# Side-chain replacements in a nanobody against a DUF4160 protein

The target is a DUF4160 domain-containing protein from Sphingomonas.

Target sequence: MPTVIIIDGIRIEIYTDDHPPPHFHVKAGGMRAKFDISTGELLQGSLDKRSMRKVRQWMRFNGDLLMQVWISSRPR

Starting nanobody, numbered sequentially along the chain: QVQLVESGGGLVQAGGSLRLSCAASGYTSGIYKMGWFRQAPGKEREGVAAMYWSSGSTLYADSVKGRFTISRDKGKNTVYLQMDSLKPEDTATYYCAALERIGDNLYYYHWGQGTQVTVSS

Computed backbone of the complex, before any changes:
């Protein structure tokens, strides 16, 4: 079961036991993308321009939460 | 659910100070983090300061470190932003934000309506 974060009409998902590097998935406006948690780099997919800017601004301030969720979603 | 009401905005000269308040109502122990974002005309909303509600640990944007201080009164369910040494580039609508944790696997952001801060040179 993924961890879900809802912000400003954007759905962010971090999946249990996903492959490195640490990343999160975004769903917005019918589009999907995957981002590196550490660098903010778009790894896969695309978003519209406004959603892209929102995600990048939000993750700059919430990178610690994203990494904390990623780490806690790993099996022991 | 959580409702957030900001106050304390206004017009101030560069170098001046303002103190913003955000009162949360209806919220309980589900609040995980509270803080402030801001948005200037034509710009994206950006994080300013936040506080983890349980531990009291704080975060600041680099552009405000040393000038802004986030604090809280748990008894009043209120978070504050003391803004000192204000600059024209701090001019924006300031939004209170609360990150609610709903169960183990869902987080949801709540937003206030915003309060205007204008810093004149």
């Amino acid at each position: 079961m993924p961890t879900v974060i809802i912000i400003d009409g954007i759905r962010i998902e971090i999946y249990t036991d996903d492959h490195p590097p640490p990343h999160f998935h975004v769903k917005a406006g019918g589009m999907r993308a995957k981002f590196d948690i550490s660098t903010g780099e778009l790894l896969q997919g695309s978003l519209d321009k406004r959603s892209m800017r929102k995600v990048r601004q939000w993750m700059r301030f919430n990178g610690d939460l994203l990494m904390q969720v990623w780490i806690s979603s790993r099996p022991r | 659910q959580v409702q957030l009401v900001e106050s304390g905005g206004g017009l101030v000269q560069a170098g001046g100070s303002l103190r913003l308040s955000c009162a949360a109502s209806g919220y309980t122990s589900g609040i995980y983090k509270m803080g402030w974002f801001r948005q200037a005309p034509g710009k994206e909303r950006e994080g300013v300061a936040a506080m983890y509600w349980s531990s009291g640990s704080t975060l600041y944007a680099d552009s405000v470190k040393g000038r802004f201080t986030i604090s809280r009164d748990k008894g009043k369910n209120t978070v504050y932003l003391q803004m000192d040494s204000l600059k024209p580039e701090d001019t924006a609508t300031y939004y209170c934000a609360a990150l609610e944790r709903i169960g183990d696997n869902l987080y949801y952001y709540h937003w206030g309506q915003g309060t205007q801060v204008t810093v004149s040179s």

All structures and binding changes here are computer predictions, not measurements.

## Trial 1

With p.Tyr52Phe, would the nanobody hold the target more firmly? No, less firmly, the prediction says. In CDR2, Tyr52 hydrogen-bonds to target Asp64, on a helix. Phenylalanine keeps the ring but makes no lasting contact, so the missing hydroxyl probably explains the loss. The starting design remains the parent.

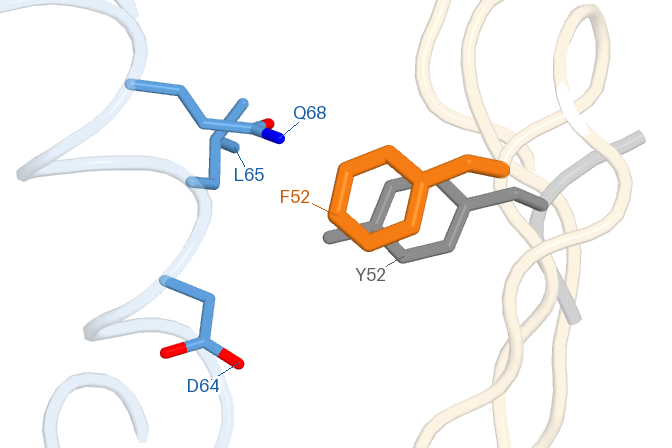
The site of p.Tyr52Phe is shown with the old side chain gray, the new one orange, and target Asp64, Leu65 and Gln68 blue. Only one of the repeated predictions is pictured each time, with dashes for its possible hydrogen bonds; only those that persist from model to model count as bonds in the text.

## Trial 2

Does p.Leu106Gly raise predicted binding? It doesn't; it lowers it. Leu106, in CDR3, rests against Val4 of a target strand. The variant cannot be placed reliably, so its contacts are unknown, but glycine removes a hydrophobic side chain and may loosen the loop.

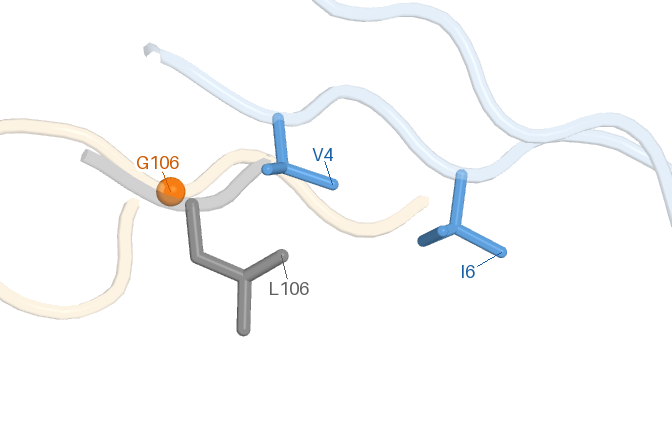
The site of p.Leu106Gly is shown with target Val4 and Ile6.

## Trial 3

Does p.Leu106Asp undermine what the parent does well? Yes, predicted binding falls sharply. Leucine's contact with target Val4 again gives way to an uncertain placement. A charged carboxylate, which prefers water, is probably a poor neighbour for valine.

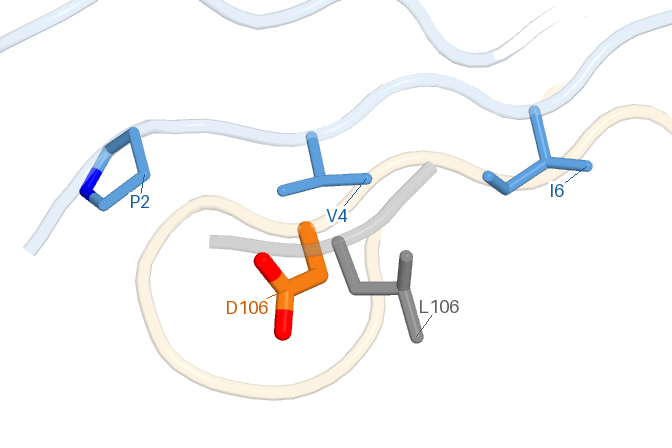
The site of p.Leu106Asp is shown with target Pro2, Val4 and Ile6.

## Trial 4

Would p.Leu59Lys + p.Asn105His + p.Tyr109Leu give a firmer hold? Yes, the predicted hold is firmer. In CDR2, Lys59 keeps leucine's contact with target Phe61, adds a hydrogen bond to that residue's backbone, and forms a salt bridge with target Asp64. Lysine suits such a spot, having a nonpolar stem and a charged tip.

In CDR3, His105 touches target Met1 and pairs backbone to backbone with Val4, as asparagine did. Leu109 keeps the backbone bond to target Ile6 and the contact with Ile7, but gives up tyrosine's contact with Trp58 and hydrogen bond to Asn62. Binder Phe37 also loses touch with target Phe61. The new lysine bonds are a plausible source of the gain, though no replacement is isolated. All three pass into the new parent.

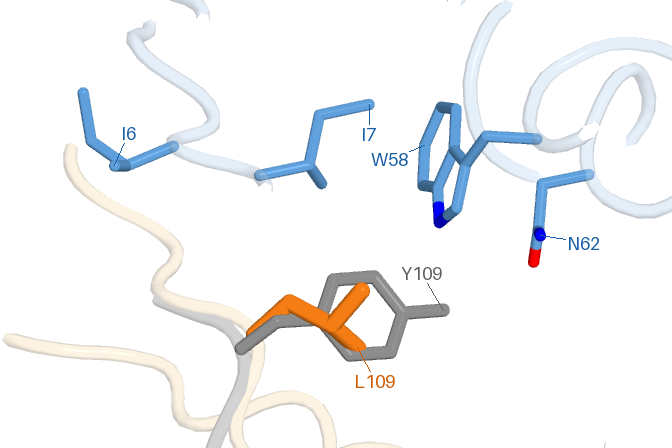
The site of p.Tyr109Leu is shown with target Ile6, Ile7, Trp58 and Asn62.

## Trial 5

Does p.Lys59Leu + p.Asp104Glu + p.His105Ser raise predicted binding? It doesn't; it lowers it greatly. Leu59 still meets target Phe61 but cannot make lysine's hydrogen bond or salt bridge. In CDR3, Asp104 only grazed target Thr3, and glutamate finds no lasting partner. Ser105 keeps its backbone bond but loses target Met1. Binder Tyr107 gains contact with target Leu65, evidently too little to compensate.

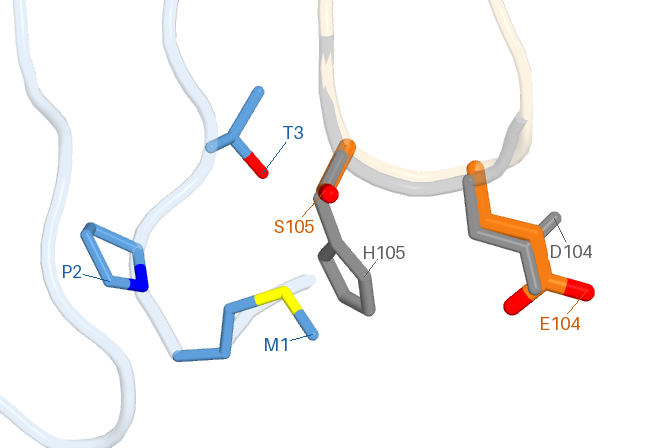
The sites of p.Asp104Glu + p.His105Ser are shown with target Met1, Pro2 and Thr3.

## Trial 6

Does p.Tyr32Arg + p.Tyr52Phe + p.Tyr108Met undermine the parent's hold? Yes, severely, according to the prediction. In the parent, Tyr32 of CDR1 lies against target Leu65, Tyr52 bonds to Asp64, and Tyr108 of CDR3 covers Ile6. The variant has no dependable placement. The replacement at 52 was costly alone, and losing two rings beside hydrophobic residues may add to the damage.

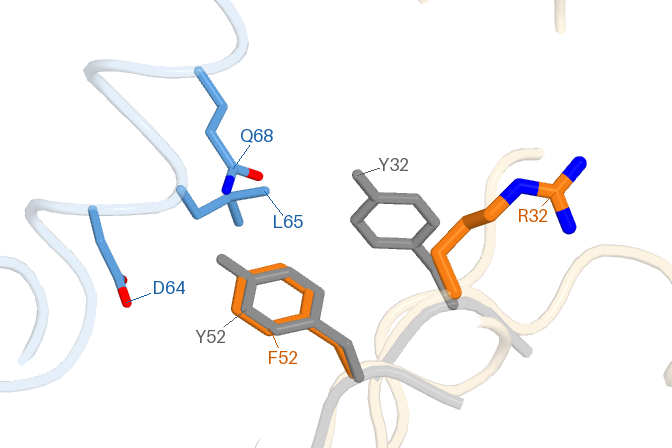
The sites of p.Tyr32Arg + p.Tyr52Phe are shown with target Asp64, Leu65 and Gln68.

## Trial 7

Would the nanobody grip more firmly with p.His105Asp + p.Leu106Gly + p.Tyr108Thr? No, far less firmly in the prediction. The original CDR3 side chains touch target Met1, Val4 and Ile6, respectively. All three replacements are smaller and one is charged, which probably leaves this hydrophobic stretch poorly covered. The variant's position is too uncertain to confirm that.

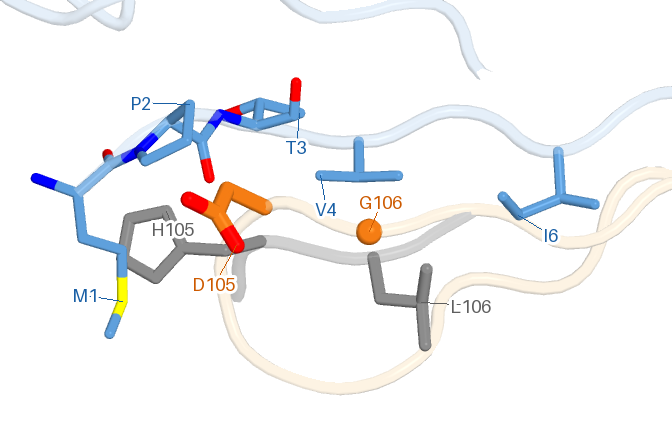
With the variant laid onto the parent's pose, p.His105Asp + p.Leu106Gly is shown beside target Met1, Pro2, Thr3, Val4 and Ile6.

## Trial 8

Does p.Tyr52Ile + p.Lys59Leu + p.Tyr107Val raise predicted binding? It doesn't; it lowers it steeply, and no trustworthy complex emerges. Neither new CDR2 side chain can bond to target Asp64 as the old ones did. In CDR3, Tyr107 lies over target Thr3 and Ile5 while its backbone bonds to Val4 and Ile6, and valine offers much less surface. Any of these changes could contribute.

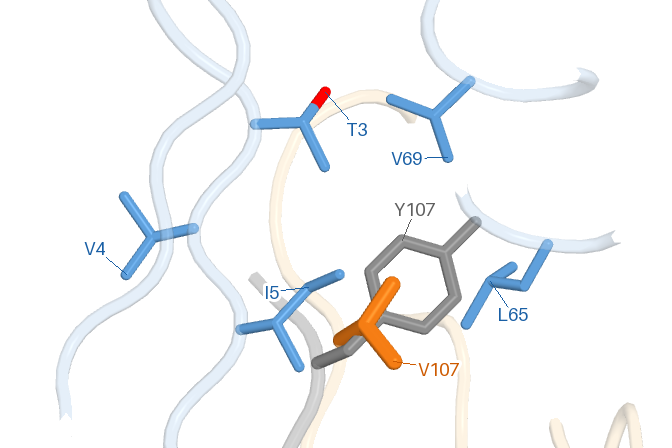
The site of p.Tyr107Val is shown with target Thr3, Val4, Ile5, Leu65 and Val69.

## Trial 9

Does p.Leu109Ile undermine what the parent achieves? Yes, the predicted loss is large. Isoleucine still touches target Ile7, but the backbone bond to Ile6 disappears. Binder Lys33 also loses a salt bridge to target Asp64, while binder Tyr107 gains contact with Leu65. Unlike leucine and tyrosine, isoleucine branches right beside the backbone, which may push the paired strands out of alignment here.

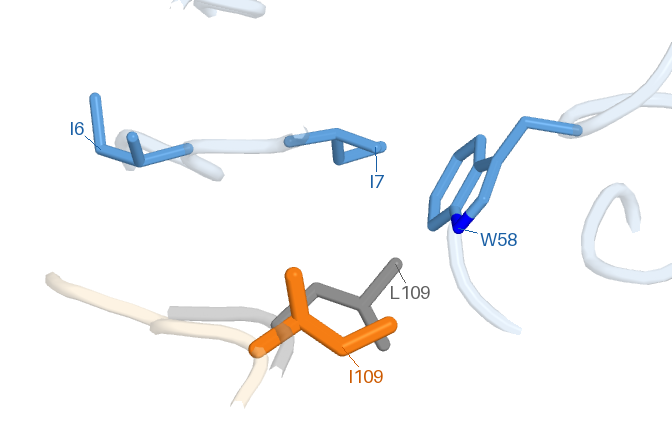
The site of p.Leu109Ile is shown with target Ile6, Ile7 and Trp58.

## Trial 10

With p.Lys33Ser + p.Lys59Leu + p.Leu109Tyr, would the hold be firmer? No, it is predicted to be much weaker. In CDR1, Lys33 bonds to target Asn62 and Asp64, and the short serine reaches neither. Leu59 retains only its nonpolar contact with target Phe61. Tyr109 keeps leucine's contacts and regains target Trp58.

Elsewhere, binder Glu44 leaves target Gln57, and binder Tyr52 loses its bond to Asp64. That aspartate is thus stripped of three partners, a likely reason for the fall.

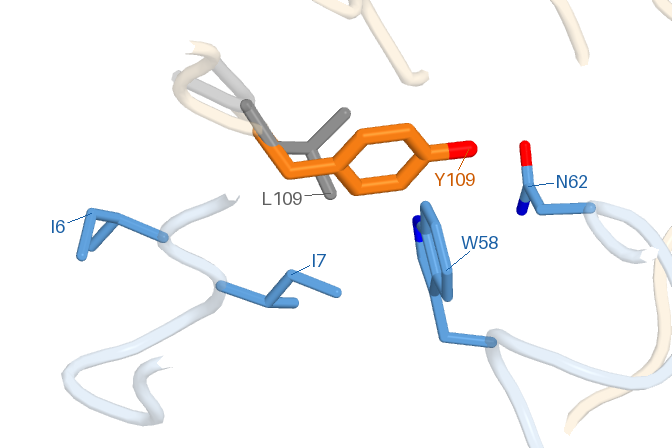
The site of p.Leu109Tyr is shown with target Ile6, Ile7, Trp58 and Asn62.

## Trial 11

Does p.Leu106His raise predicted binding? It doesn't; binding is about level. Histidine lies against target Val4 as leucine did. Taken with the glycine and aspartate results, this suggests that the position needs some bulk and tolerates a polar, mostly uncharged ring. The parent keeps leucine.

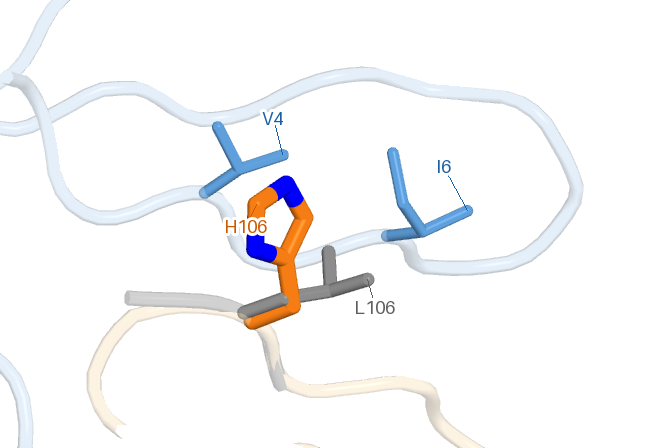
The site of p.Leu106His is shown with target Val4 and Ile6.

## Trial 12

Does p.Gly103Ser undermine the parent's hold? No, it builds on it, and predicted binding improves. Neither glycine nor serine at this CDR3 position keeps contact with the target, but binder His105 gains a hydrogen bond to target Thr3. The effect is presumably indirect, perhaps because serine makes the loop less flexible. Ser103 joins the parent.

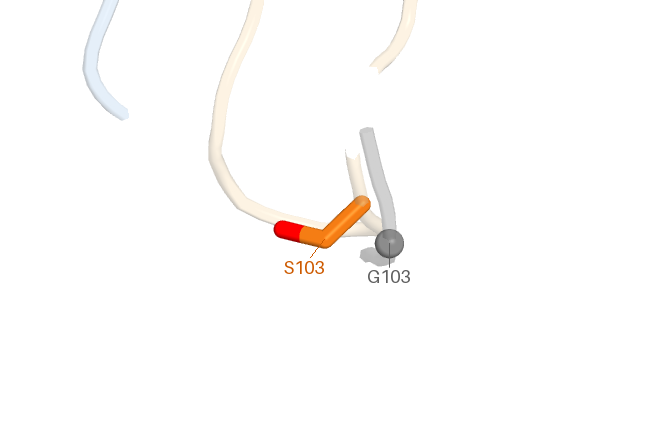
The site of p.Gly103Ser is shown, with no target residue near enough to draw.

## Trial 13

Would p.Leu106Asp give this parent a firmer hold? No, the predicted hold is weaker. Aspartate only brushes target Val4, where leucine sat snugly, and binder Lys33 loses its salt bridge to target Asp64. A short, charged side chain appears to suit this spot poorly in both backgrounds.

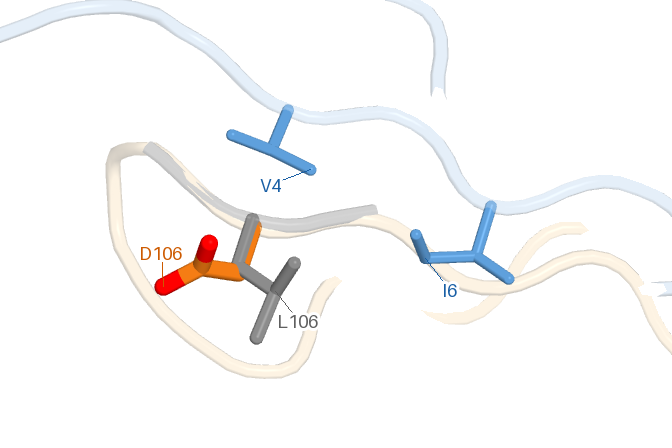
The site of p.Leu106Asp is shown with target Val4 and Ile6.

## Trial 14

Does p.Tyr32Ile + p.Tyr52Asn + p.His105Gln raise predicted binding? It doesn't; it lowers it greatly. Tyr32 only skimmed target Leu65 and Gln68, and isoleucine skims just Leu65. Asn52, though polar, loses the bond to target Asp64, probably for lack of reach. Gln105 keeps the backbone pairing with target Val4, but trades histidine's contact with Met1 and bond to Thr3 for a bond to the Met1 backbone.

The hydrogen bond to the backbone of target Phe61 passes from binder Lys59 to Lys33. Binder Trp111 loses a bond to target Asp8, and binder Tyr107 gains contact with Leu65. With so much shifting, no single cause can be assigned.

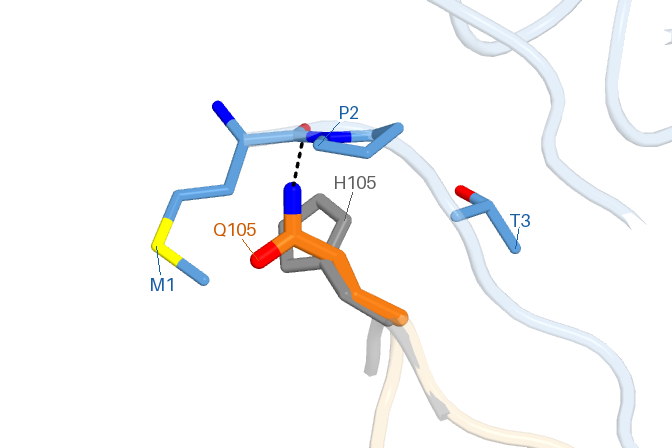
The site of p.His105Gln is shown with target Met1, Pro2 and Thr3.

## Trial 15

Does p.Tyr107Phe undermine what the parent does well? No, it builds on it, with stronger predicted binding. Both rings lie over target Thr3 and Ile5, with the same backbone bonds to Val4 and Ile6, so the contacts do not explain the gain. Tyrosine's hydroxyl had no evident target partner, and removing it may avoid the cost of burying a polar group. Phe107 is carried forward.

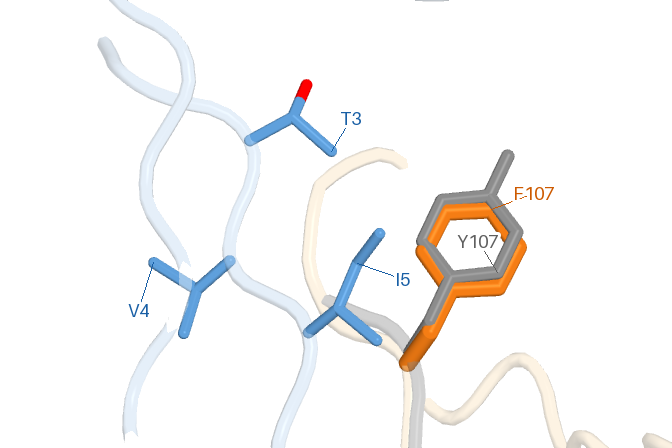
The site of p.Tyr107Phe is shown with target Thr3, Val4 and Ile5.

## Trial 16

With p.His105Ser + p.Leu106Gly + p.Phe107Tyr, would the nanobody hold on more firmly? No, far less firmly, as modelled. Ser105 touches target Thr3 instead of Met1, Gly106 hardly meets Val4, and Tyr107 keeps phenylalanine's contacts. The backbone bonds at 105 and 107 survive, suggesting that strand pairing also needs suitable side chains. Gly106 and Tyr107 have each been the less favored choice in single comparisons.

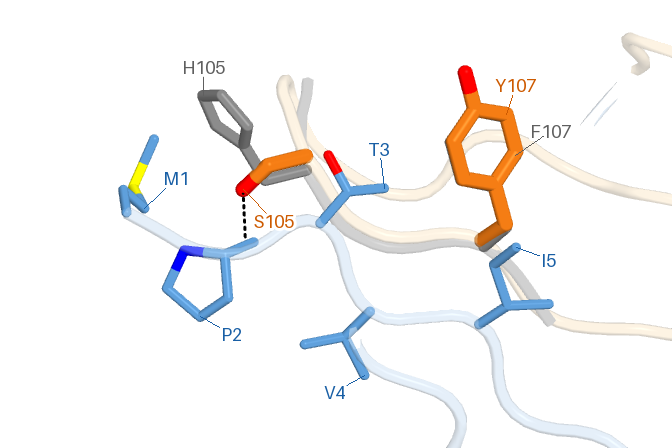
The sites of p.His105Ser + p.Phe107Tyr are shown with target Met1, Pro2, Thr3, Val4 and Ile5.

## What this target wants from a binder

The best design comes from trial 15 and carries p.Leu59Lys + p.Gly103Ser + p.Asn105His + p.Tyr107Phe + p.Tyr109Leu. It is predicted to bind far better than the start, with a confidently modelled interface.

Final sequence: QVQLVESGGGLVQAGGSLRLSCAASGYTSGIYKMGWFRQAPGKEREGVAAMYWSSGSTKYADSVKGRFTISRDKGKNTVYLQMDSLKPEDTATYYCAALERISDHLFYLHWGQGTQVTVSS

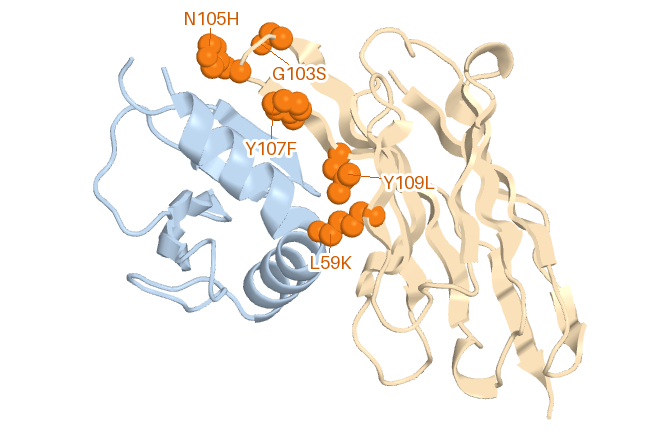
The final complex is shown with the target pale blue, the nanobody pale orange, and side chains that differ from the start as orange spheres.

Along the target's N-terminal strand, the predictions favor a CDR3 that pairs its backbone with Val4 and Ile6 and covers the nearby side chains. That means phenylalanine at binder position 107, leucine or histidine at 106, leucine over isoleucine at 109, and serine over glycine at 103. His105 and Tyr108 cover target Met1 and Ile6, though neither position was tested alone.

At the target helices, the predictions favor long polar side chains: binder Tyr52 and Lys59 for target Asp64, and binder Lys33 for Asn62. Only Tyr52 was tested singly. Binder Phe37, Ala50 and Lys59 surround target Phe61. The untested framework residues Glu44 and Trp111 add bonds to target Arg60 and Asp8, respectively.

The predictions argue against glycine or aspartate at binder position 106, branching beside the backbone at 109, and removing the partners of target Asp64. They favor a tyrosine hydroxyl where it has a partner, at 52, and a bare ring at 107.